Mutational analysis of an antibody Fv against a Lachnospiraceae immunoglobulin-like domain

The target was an immunoglobulin-like domain-containing protein from Lachnospiraceae, and the sequence studied may be one domain of it. The binder was an antibody Fv, a heavy and a light variable domain. Every structure and outcome below was computed by a model, not measured, and whether any design really binds is unknown. Residues are numbered sequentially along each chain shown; those of the binder are marked heavy or light.

Target sequence: MKHLSFLIENTSDKEYRYSPNYFEIEAEQSGTWYQLKQLDDPSKSNEKDCFINPNERLTLEIDVKSFYGELPAGHYRLIKQFAFFESERDWDYDTYNLSCEFTIR

The site combined strand residues, including R17, E24, E26, Q35, I79, A83, F85, Y93 and N97, with loop residues, including S19, Y22, S45, N46, E47, D49 and W91. It therefore offered nonpolar and aromatic surface beside polar and charged groups. In the starting design, heavy CDR-H2 and CDR-H3 faced F85, W91, Y93, S19 and Y22, while the light chain covered E24, Q35, I79 and N97.

Starting design, heavy and light chains: VH: EVQLLESGGRLVQPGGSLTLSCAASGFTFSSYNMSWLRQAPGKGLEWVSGISDDGSRKYYAASVKGRFTISRDNSKNTLYLQMNSLTADDTAVYYCAKNYYLGPFIWLFDYWGQGTLVTVSS VL: DIQMTQSPSTLSASVGDRVNITCRASQSIFSFLAWYQQKPGKAPKFLMYKASTLYTGVPSRFSGSGSGTEFTLTISSLQPDDFATYYCQHYVNIPVTFGQGTKVEIK

Predicted complex (target, then binder):
């Protein structure tokens, strides 16, 4: 079983939100990234948003095996989406995606 | 069978107001984000506004922000779009669309209504 | 906002032809790309998401490829039902935006 852990640090004065089970993994081959298919559609689960408060650090654990099975040796990246909300505008937020590369031997 | 039926499109003058409605059936309306999209005659598709499943979050394209208000009534399975300060650039067929759920911030549209035409002209 | 640019704008083809439609994003959208089909006077139909995953009920002659900024929709053997306008859409963030469309016409 493979778990990925990565550290998230919020150095801003804003609250960030994310869904624990929403992410994508891509594999690199010859300088090009290719999407991997997830085994099931776990995004249909009814999960509550999680939060990273201003100046907070936390470690996210990603259960790669549950979503992709055993990944072969190779070079990969995880893509995870985060959102922050402007508290004065209940109907606006911005999103961004962070990626983190990793290698499986 | 998922069904979405828009209504309320008509001819209005510049500066006017209009409310569009979308009646939904064939799915659990309160479990899905919803959107309004539009298509000007002979033109491509434009996302206009989105609303979360519980109505707590609302989203707008820059071209309509401040003028349009999206809302929903989950007890009536109905989506609404209040359109104010209309201009000729708002002339389009307006579509109600059901979100295809892949995640909390994902906007994809697996079912669309037939559309309702809004014409803004003097 | 992310700009999506499709090419060609119009494509003439015959039944049985292999058709390729290109979609380019103004910045990386990873694989967060969908395709829609629209016939005149009708609402769009959802074809494909995650750049290459077919929506349920979509015929296997449709396929997709690409990641980052360049994507392709392919119809391996064009059928009469496939004459339509095709739109790509990114969904990496909001606002989601569409390409301007590619019309596939009978030759």
């Amino acid at each position: 079983m493979k778990h990925l852990s990565f550290l998230i640090e919020n150095t801003s004065d804003k609250e960030y939100r994310y869904s624990p089970n929403y992410f994508e993994i891509e594999a690199e081959q010859s300088g090009t990234w290719y999407q991997l298919k997830q085994l099931d559609d776990p995004s249909k689960s009814n999960e509550k948003d999680c939060f990273i408060n201003p100046n907070e650090r936390l470690t996210l654990e990603i259960d790669v095996k549950s979503f992709y099975g055993e990944l072969p040796a190779g070079h990969y990246r995880l893509i995870k989406q985060f959102a922050f909300f402007e508290s004065e505008r209940d109907w606006d937020y911005d999103t961004y995606n962070l990626s983190c590369e990793f290698t499986i031997r | 069978e998922v069904q979405l039926l828009e209504s309320g499109g008509r001819l209005v003058q510049p500066g006017g107001s209009l409310t569009l409605s979308c009646a939904a059936s064939g799915f659990t309306f309160s479990s899905y984000n919803m959107s309004w999209l539009r298509q000007a005659p002979g033109k491509g598709l434009e996302w206009v506004s989105g609303i979360s499943d519980d109505g707590s979050r609302k989203y707008y394209a820059a071209s309509v922000k401040g003028r349009f208000t999206i809302s929903r009534d989950n007890s009536k399975n109905t989506l609404y779009l209040q359109m104010n300060s209309l201009t000729a650039d708002d002339t389009a067929v307006y579509y109600c669309a059901k979100n295809y759920y892949l995640g909390p911030f994902i906007w994809l549209f697996d079912y669309w209504g037939q559309g309702t035409l809004v014409t803004v002209s003097s | 906002d992310i700009q999506m640019t499709q090419s060609p704008s119009t494509l003439s083809a015959s039944v049985g032809d292999r058709v390729n439609i290109t979609c380019r994003a103004s910045q990386s959208i990873f694989s967060f790309l969908a395709w829609y089909q629209q016939k005149p006077g009708k609402a769009p139909k959802f074809l494909m998401y995650k750049a290459s995953t077919l929506y349920t009920g979509v015929p296997s002659r449709f396929s997709g490829s690409g990641s980052g900024t360049e994507f392709t929709l392919t119809i391996s053997s064009l059928q009469p039902d496939d004459f339509a306008t095709y739109y790509c859409q990114h969904y990496v963030n909001i606002p989601v935006t569409f390409g301007q469309g590619t019309k596939v016409e009978i030759k």

Each mutant was compared with the reference, meaning the best design up to that point.

1. The first mutant carried heavy R57I, in CDR-H2. Predicted binding was stronger, and I57 entered the reference. R57 had lain against target F85 but close to R17, a like charge. I57 kept the F85 contact and added Y93. The likely reason is that a nonpolar side chain suits this aromatic patch and removes the repulsion from R17.

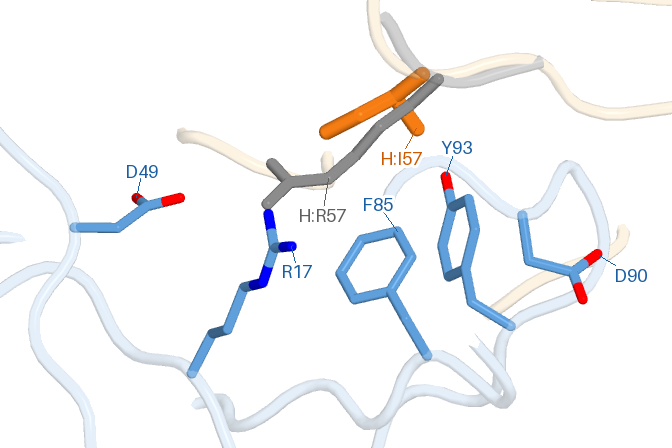
Close-up of heavy R57I with target residues R17, D49, F85, D90 and Y93; the old side chain is gray, the new one orange and the target blue. Dashes in these pictures mark polar contacts in a single prediction; only those that persist from model to model count as bonds in the text.

2. The second mutant combined heavy P104Y and heavy I106V, both in CDR-H3. Predicted affinity was far higher, and both mutations were carried forward. P104 had touched target S19 and Y22; Y104 made a backbone hydrogen bond to S19 and packed against N46 and D49. V106 kept the Y22 contact of I106. The larger, partly polar tyrosine probably suited the polar loop, but this mutant alone could not divide the predicted gain between the two mutations.

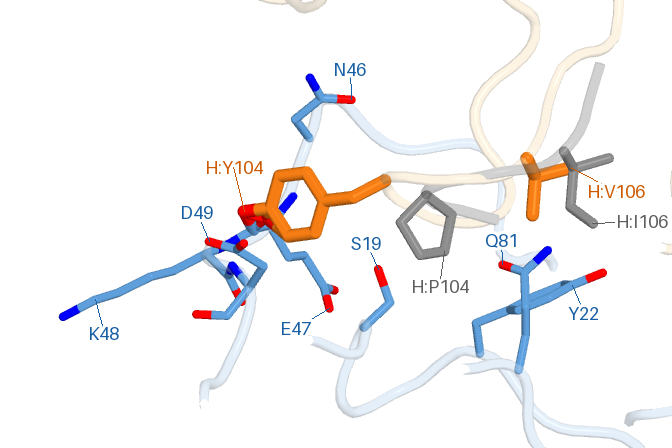
Close-up of heavy P104Y and heavy I106V with target residues S19, Y22, N46, E47, K48, D49 and Q81.

3. The next mutant was light Y55H, in CDR-L2. The predicted effect was close to neutral, and the reference stayed as it was. Neither Y55 nor H55 held a steady contact with the target, which probably explains why exchanging one ring for a smaller, more polar one mattered so little.

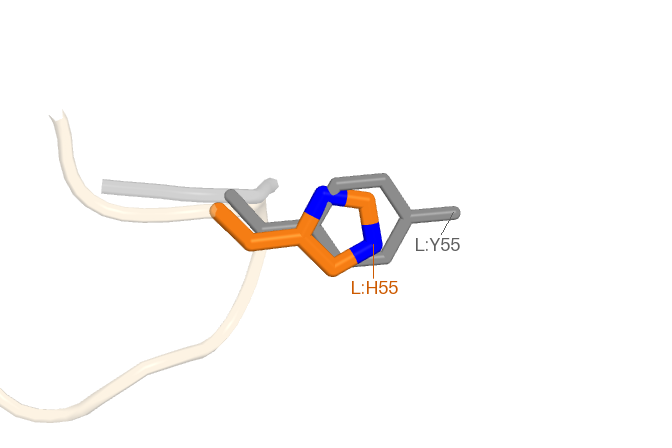
Close-up of light Y55H, with no target residue close enough to be drawn.

4. Heavy L102V and heavy V106F were tested together in CDR-H3. Predicted binding was far weaker, and the reference was retained. L102 and V106 had both packed against target Y22. The mutant gave no pose that could be trusted, so its contacts cannot explain the result, nor can the two mutations be separated.

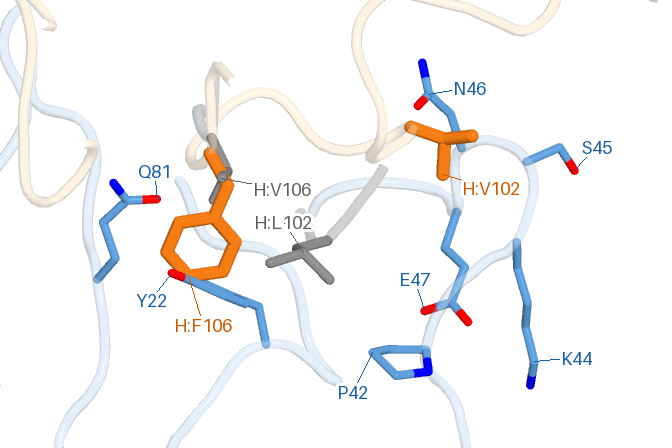
Close-up of heavy L102V and heavy V106F, the variant laid onto the earlier design's pose, with target residues Y22, P42, K44, S45, N46, E47 and Q81.

5. This mutant paired heavy S56N, in CDR-H2, with heavy G103S, in CDR-H3. The pair was expected to hurt binding badly, and it was not adopted. S56 had only grazed target D90 and W91, and N56 grazed W91 alone. S103 gained a hydrogen bond to S19 and packing against Y22, where G103 had made only marginal contact. Elsewhere, heavy Y101 lost K44 and light T53 lost its hydrogen bond to K37. These modest losses do not account for so large a predicted drop.

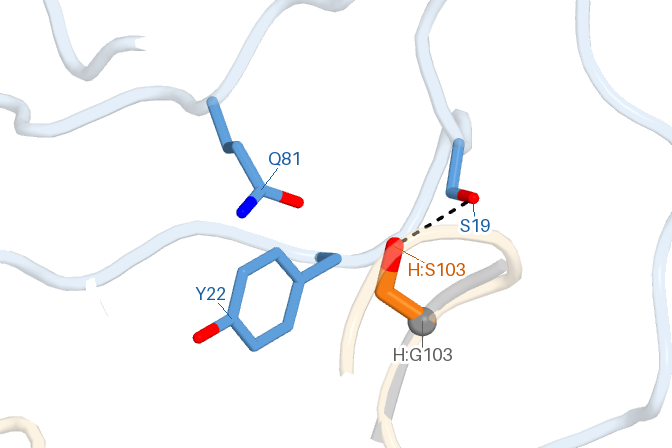
Close-up of heavy G103S with target residues S19, Y22 and Q81.

6. Heavy Y100L and heavy G103S, both in CDR-H3, were then combined. Predicted affinity was far lower, leaving the reference unchanged. Y100 had no steady target contact, whereas L100 made a backbone hydrogen bond to N46, and S103 hydrogen-bonded to D49. Meanwhile heavy Y101 moved from K44 and S45 to Y22, and heavy K58 lost W91. The new polar contacts evidently did not compensate in the prediction, but the contacts do not show why, or which mutation was responsible.

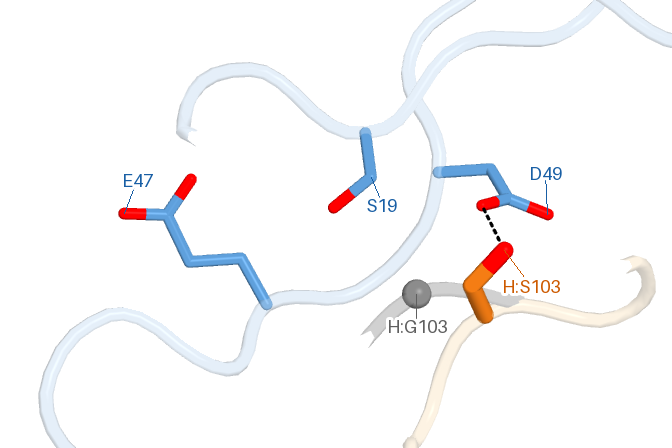
Close-up of heavy G103S, the old binder laid onto the new pose, with target residues S19, E47 and D49.

7. Light T53Y, in CDR-L2, was joined with light I94Y, in CDR-L3. The predicted effect was strongly negative, and neither mutation was kept. Y53 replaced a hydrogen bond to K37 with packing on K37 and Q38 and a hydrogen bond to the backbone of Q38. I94 had packed against Y93 and D94 and made a backbone hydrogen bond to T95; Y94 touched W91 and Y93 instead. Contacts from heavy I57 to Y93, heavy K65 to D92 and light F30 to R77 also disappeared. The bulk of the added tyrosines may have disturbed the surrounding fit, though their effects cannot be separated.

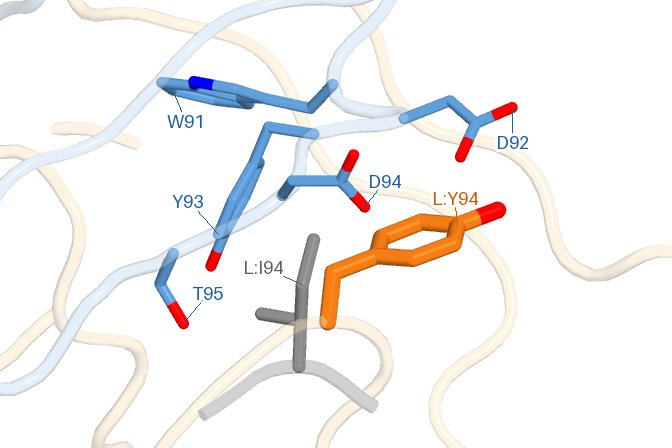
Close-up of light I94Y with target residues W91, D92, Y93, D94 and T95.

8. Heavy F105L, in CDR-H3, accompanied light S31A, in CDR-L1. The mutant was predicted to bind far more weakly, so the reference stood. F105 had reached R17, Y18, A83, F85 and Y93, while L105 kept only A83 and Y93. Position 31 still rested against Q35. A smaller side chain without an aromatic ring probably covered this patch less well, although the double mutant does not prove that F105L alone was at fault.

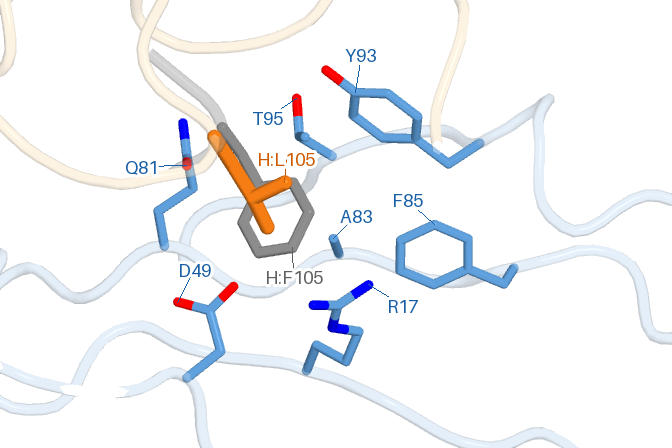
Close-up of heavy F105L with target residues R17, D49, Q81, A83, F85, Y93 and T95.

9. Heavy Y104P was tested alone, restoring the starting residue in CDR-H3 while V106 remained. Predicted binding became far weaker, and Y104 was retained. The backbone hydrogen bond to S19 and the packing on N46 and D49 gave way to packing on S19 and Y22. Heavy Y101 also lost K44 and S45. Proline is smaller and lacks tyrosine's polar hydroxyl, a plausible reason for the predicted loss. With V106 present, this single mutation isolated a large predicted benefit of Y104.

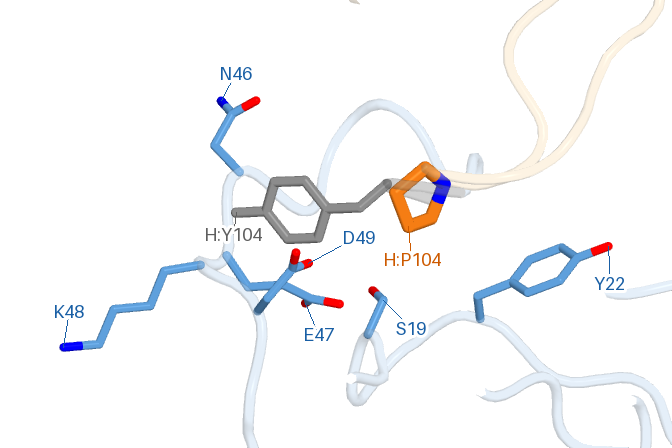
Close-up of heavy Y104P with target residues S19, Y22, N46, E47, K48 and D49.

10. Heavy S56T, in CDR-H2, was combined with heavy Y104F, in CDR-H3. The pair was expected to hurt substantially, and the reference was kept. T56 lost the slight contact S56 had made with D90 and W91. F104 preserved the backbone hydrogen bond to S19 and packed against S19, E47, K48 and D49. With so much contact retained, the missing hydroxyl in a polar, charged area is one possible reason, but the contacts do not settle it.

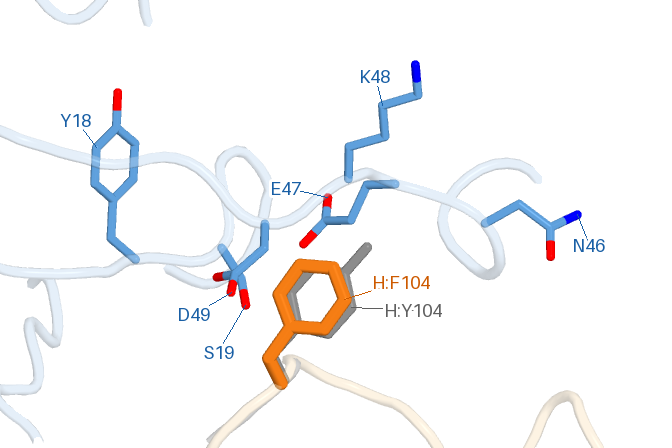
Close-up of heavy Y104F with target residues Y18, S19, N46, E47, K48 and D49.

11. The mutant light T53D changed CDR-L2 alone. Predicted affinity was essentially unchanged, and T53 stayed in the reference. The hydrogen bond from T53 to target K37 became a salt bridge from D53, as expected for opposite charges. Heavy Y101 gained a hydrogen bond to S19, while heavy K58 lost W91. The local gain may simply have been offset elsewhere.

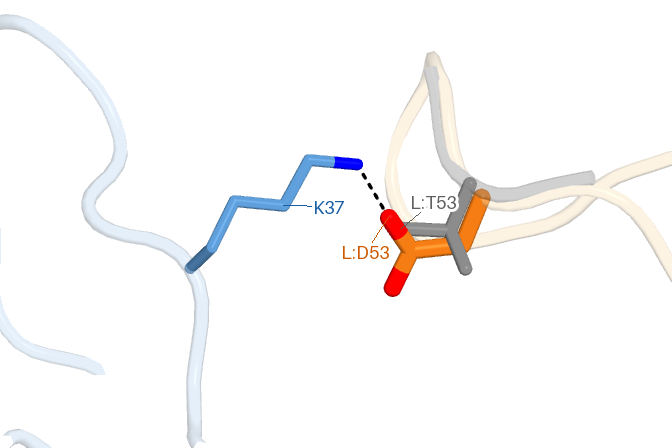
Close-up of light T53D with target residue K37.

12. Light F30H, in CDR-L1, was paired with light V92N, in CDR-L3. Predicted binding was stronger, and both mutations entered the reference. H30 kept F30's contact with I79 but lost R77. N92 retained the backbone hydrogen bond to N97 and added one from its side chain, a plausible match of polar groups. Heavy K58 exchanged W91 for D90, with a salt bridge and a backbone-to-backbone hydrogen bond, while heavy K65 lost its salt bridge with D92. The two mutations were not tested apart.

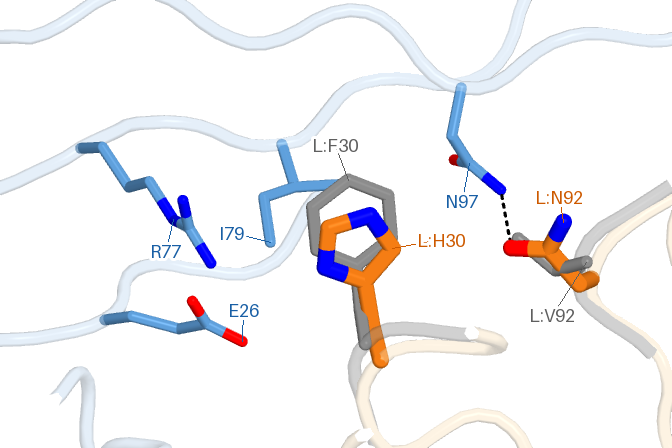
Close-up of light F30H and light V92N with target residues E26, R77, I79 and N97.

13. Heavy Y101L and heavy Y104I were made together in CDR-H3. The predicted effect was strongly negative, and neither was adopted. Y101 had hydrogen-bonded to S19 and to the backbone of E47 while packing on S45 and N46; L101 kept only faint contact with the last two. I104 packed against R17, D49 and F85, against D49 alone for Y104, and made backbone hydrogen bonds to D49 and Y93. The whole pose shifted. Losing two tyrosine hydroxyls from a polar region probably contributed.

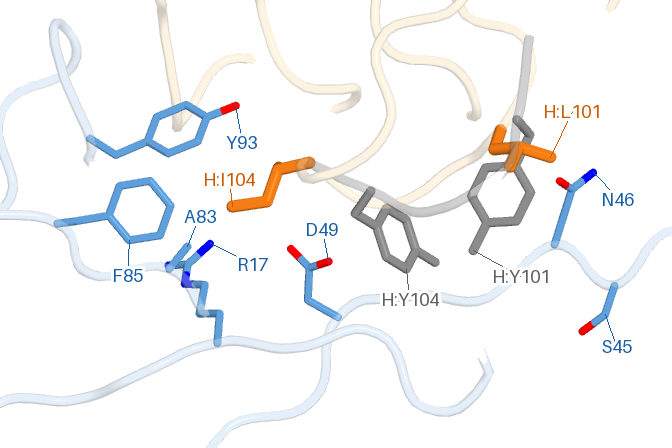
Close-up of heavy Y104I and heavy Y101L with target residues R17, S45, N46, D49, A83, F85 and Y93.

14. Light Y91N altered CDR-L3 by itself. Predicted affinity was far lower, and Y91 was kept. Both residues made only light contact with Y22 and Q81, so direct contacts do not explain the result. The pose shifted, however: heavy I57 lost Y93, and heavy K58 lost its backbone pairing with D90. Tyrosine's larger aromatic side chain may help to hold the arrangement in place.

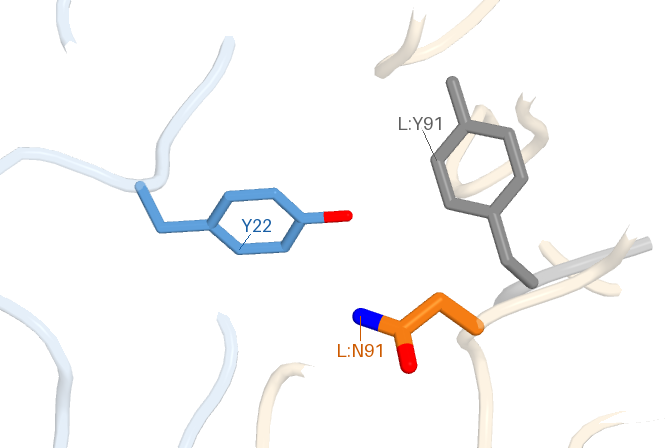
Close-up of light Y91N with target residue Y22.

15. Light I94D was also a single CDR-L3 mutation. Predicted binding was weaker, though not drastically so, and I94 remained. I94 had packed against Y93, D94 and T95; D94 of the light chain formed a hydrogen bond to target Y93 and kept the backbone hydrogen bond to T95. Heavy D53 lost N46, and heavy K58 lost a backbone hydrogen bond to Y93. The charged side chain probably could not replace isoleucine's nonpolar packing.

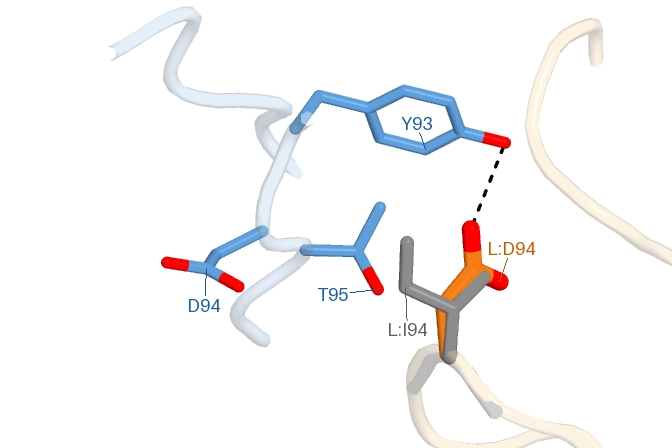
Close-up of light I94D with target residues Y93, D94 and T95.

16. Heavy Y101H and heavy G103D were combined in CDR-H3. The mutant was predicted to bind far more weakly, and the reference was unchanged. Y101 had its hydrogen bonds to S19 and the E47 backbone, and G103 lay at the edge of S19 and Y22. No reliable pose emerged for the mutant, so its contacts offer no explanation.

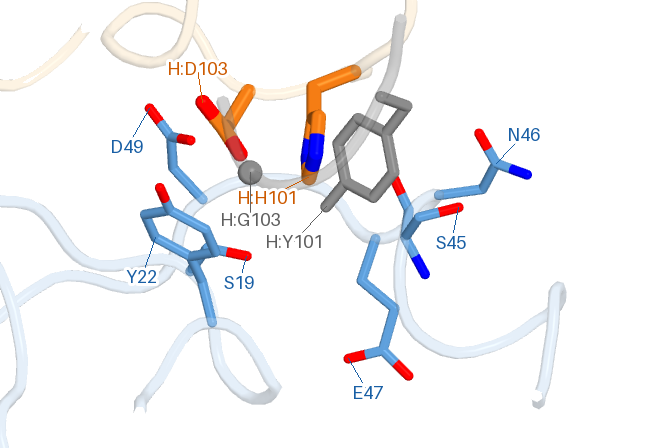
Close-up of heavy Y101H and heavy G103D with target residues S19, Y22, S45, N46, E47 and D49.

17. Heavy Y101R, in CDR-H3, was joined with light S31D, in CDR-L1. Together they were expected to hurt binding severely, and neither was retained. Y101 had held the S19 to E47 loop region, and S31 had rested against Q35. Again the modelled pose was too uncertain to interpret, and the two mutations cannot be told apart.

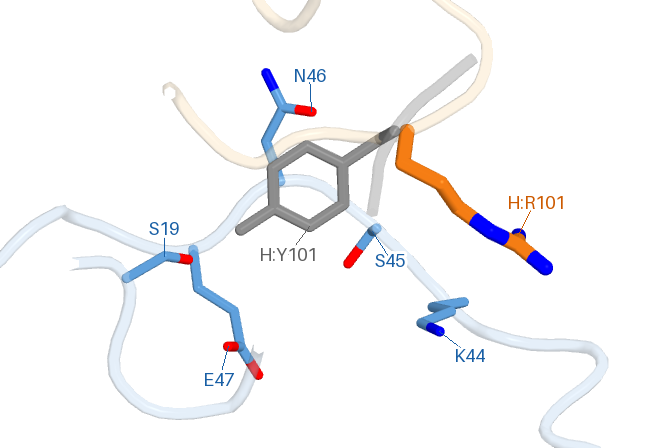
Close-up of heavy Y101R, the variant laid onto the earlier design's pose, with target residues S19, K44, S45, N46 and E47.

The best design overall was the mutant of trial 12, which carried heavy R57I, P104Y and I106V and light F30H and V92N. Its predicted binding was far stronger than that of the starting design, and its modelled interface was confident.

Final design, heavy and light chains: VH: EVQLLESGGRLVQPGGSLTLSCAASGFTFSSYNMSWLRQAPGKGLEWVSGISDDGSIKYYAASVKGRFTISRDNSKNTLYLQMNSLTADDTAVYYCAKNYYLGYFVWLFDYWGQGTLVTVSS VL: DIQMTQSPSTLSASVGDRVNITCRASQSIHSFLAWYQQKPGKAPKFLMYKASTLYTGVPSRFSGSGSGTEFTLTISSLQPDDFATYYCQHYNNIPVTFGQGTKVEIK

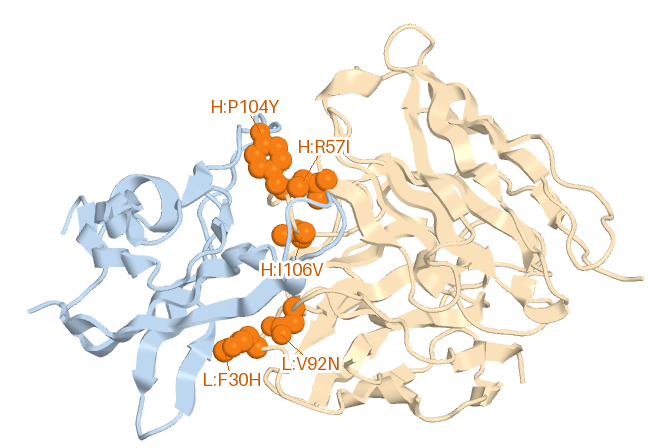
The whole final complex, with the target pale blue, the binder pale orange and the side chains that differ from the start shown as orange spheres.

What this target wants from a binder, according to the predictions, is a heavy chain that pairs nonpolar packing with tyrosines in CDR-H3. At heavy 57 they favored a nonpolar side chain against F85 and Y93 over a positive charge near R17. At heavy 104 they favored tyrosine beside N46 and D49: proline alone was much worse, and phenylalanine and isoleucine also failed, though in pairs. Tyrosine at heavy 101 appeared valuable for its hydrogen bonds to S19 and E47, as its leucine, histidine and arginine variants all fared far worse, but always with a second mutation. An aromatic residue at heavy 105 seemed to suit the R17, F85 and Y93 patch, with the same doubt.

On the light chain, the predictions favored nonpolar isoleucine at 94 over aspartate, and tyrosine at 91 over asparagine. Histidine at 30 and asparagine at 92 helped as a pair, while K50 kept a salt bridge with E24. Light 53 and 55 tolerated the single changes tested. The predictions advise caution with heavy G103, since every mutant that replaced it did far worse, although never alone. More generally, an added hydrogen bond did not ensure stronger predicted binding when contacts elsewhere were disturbed.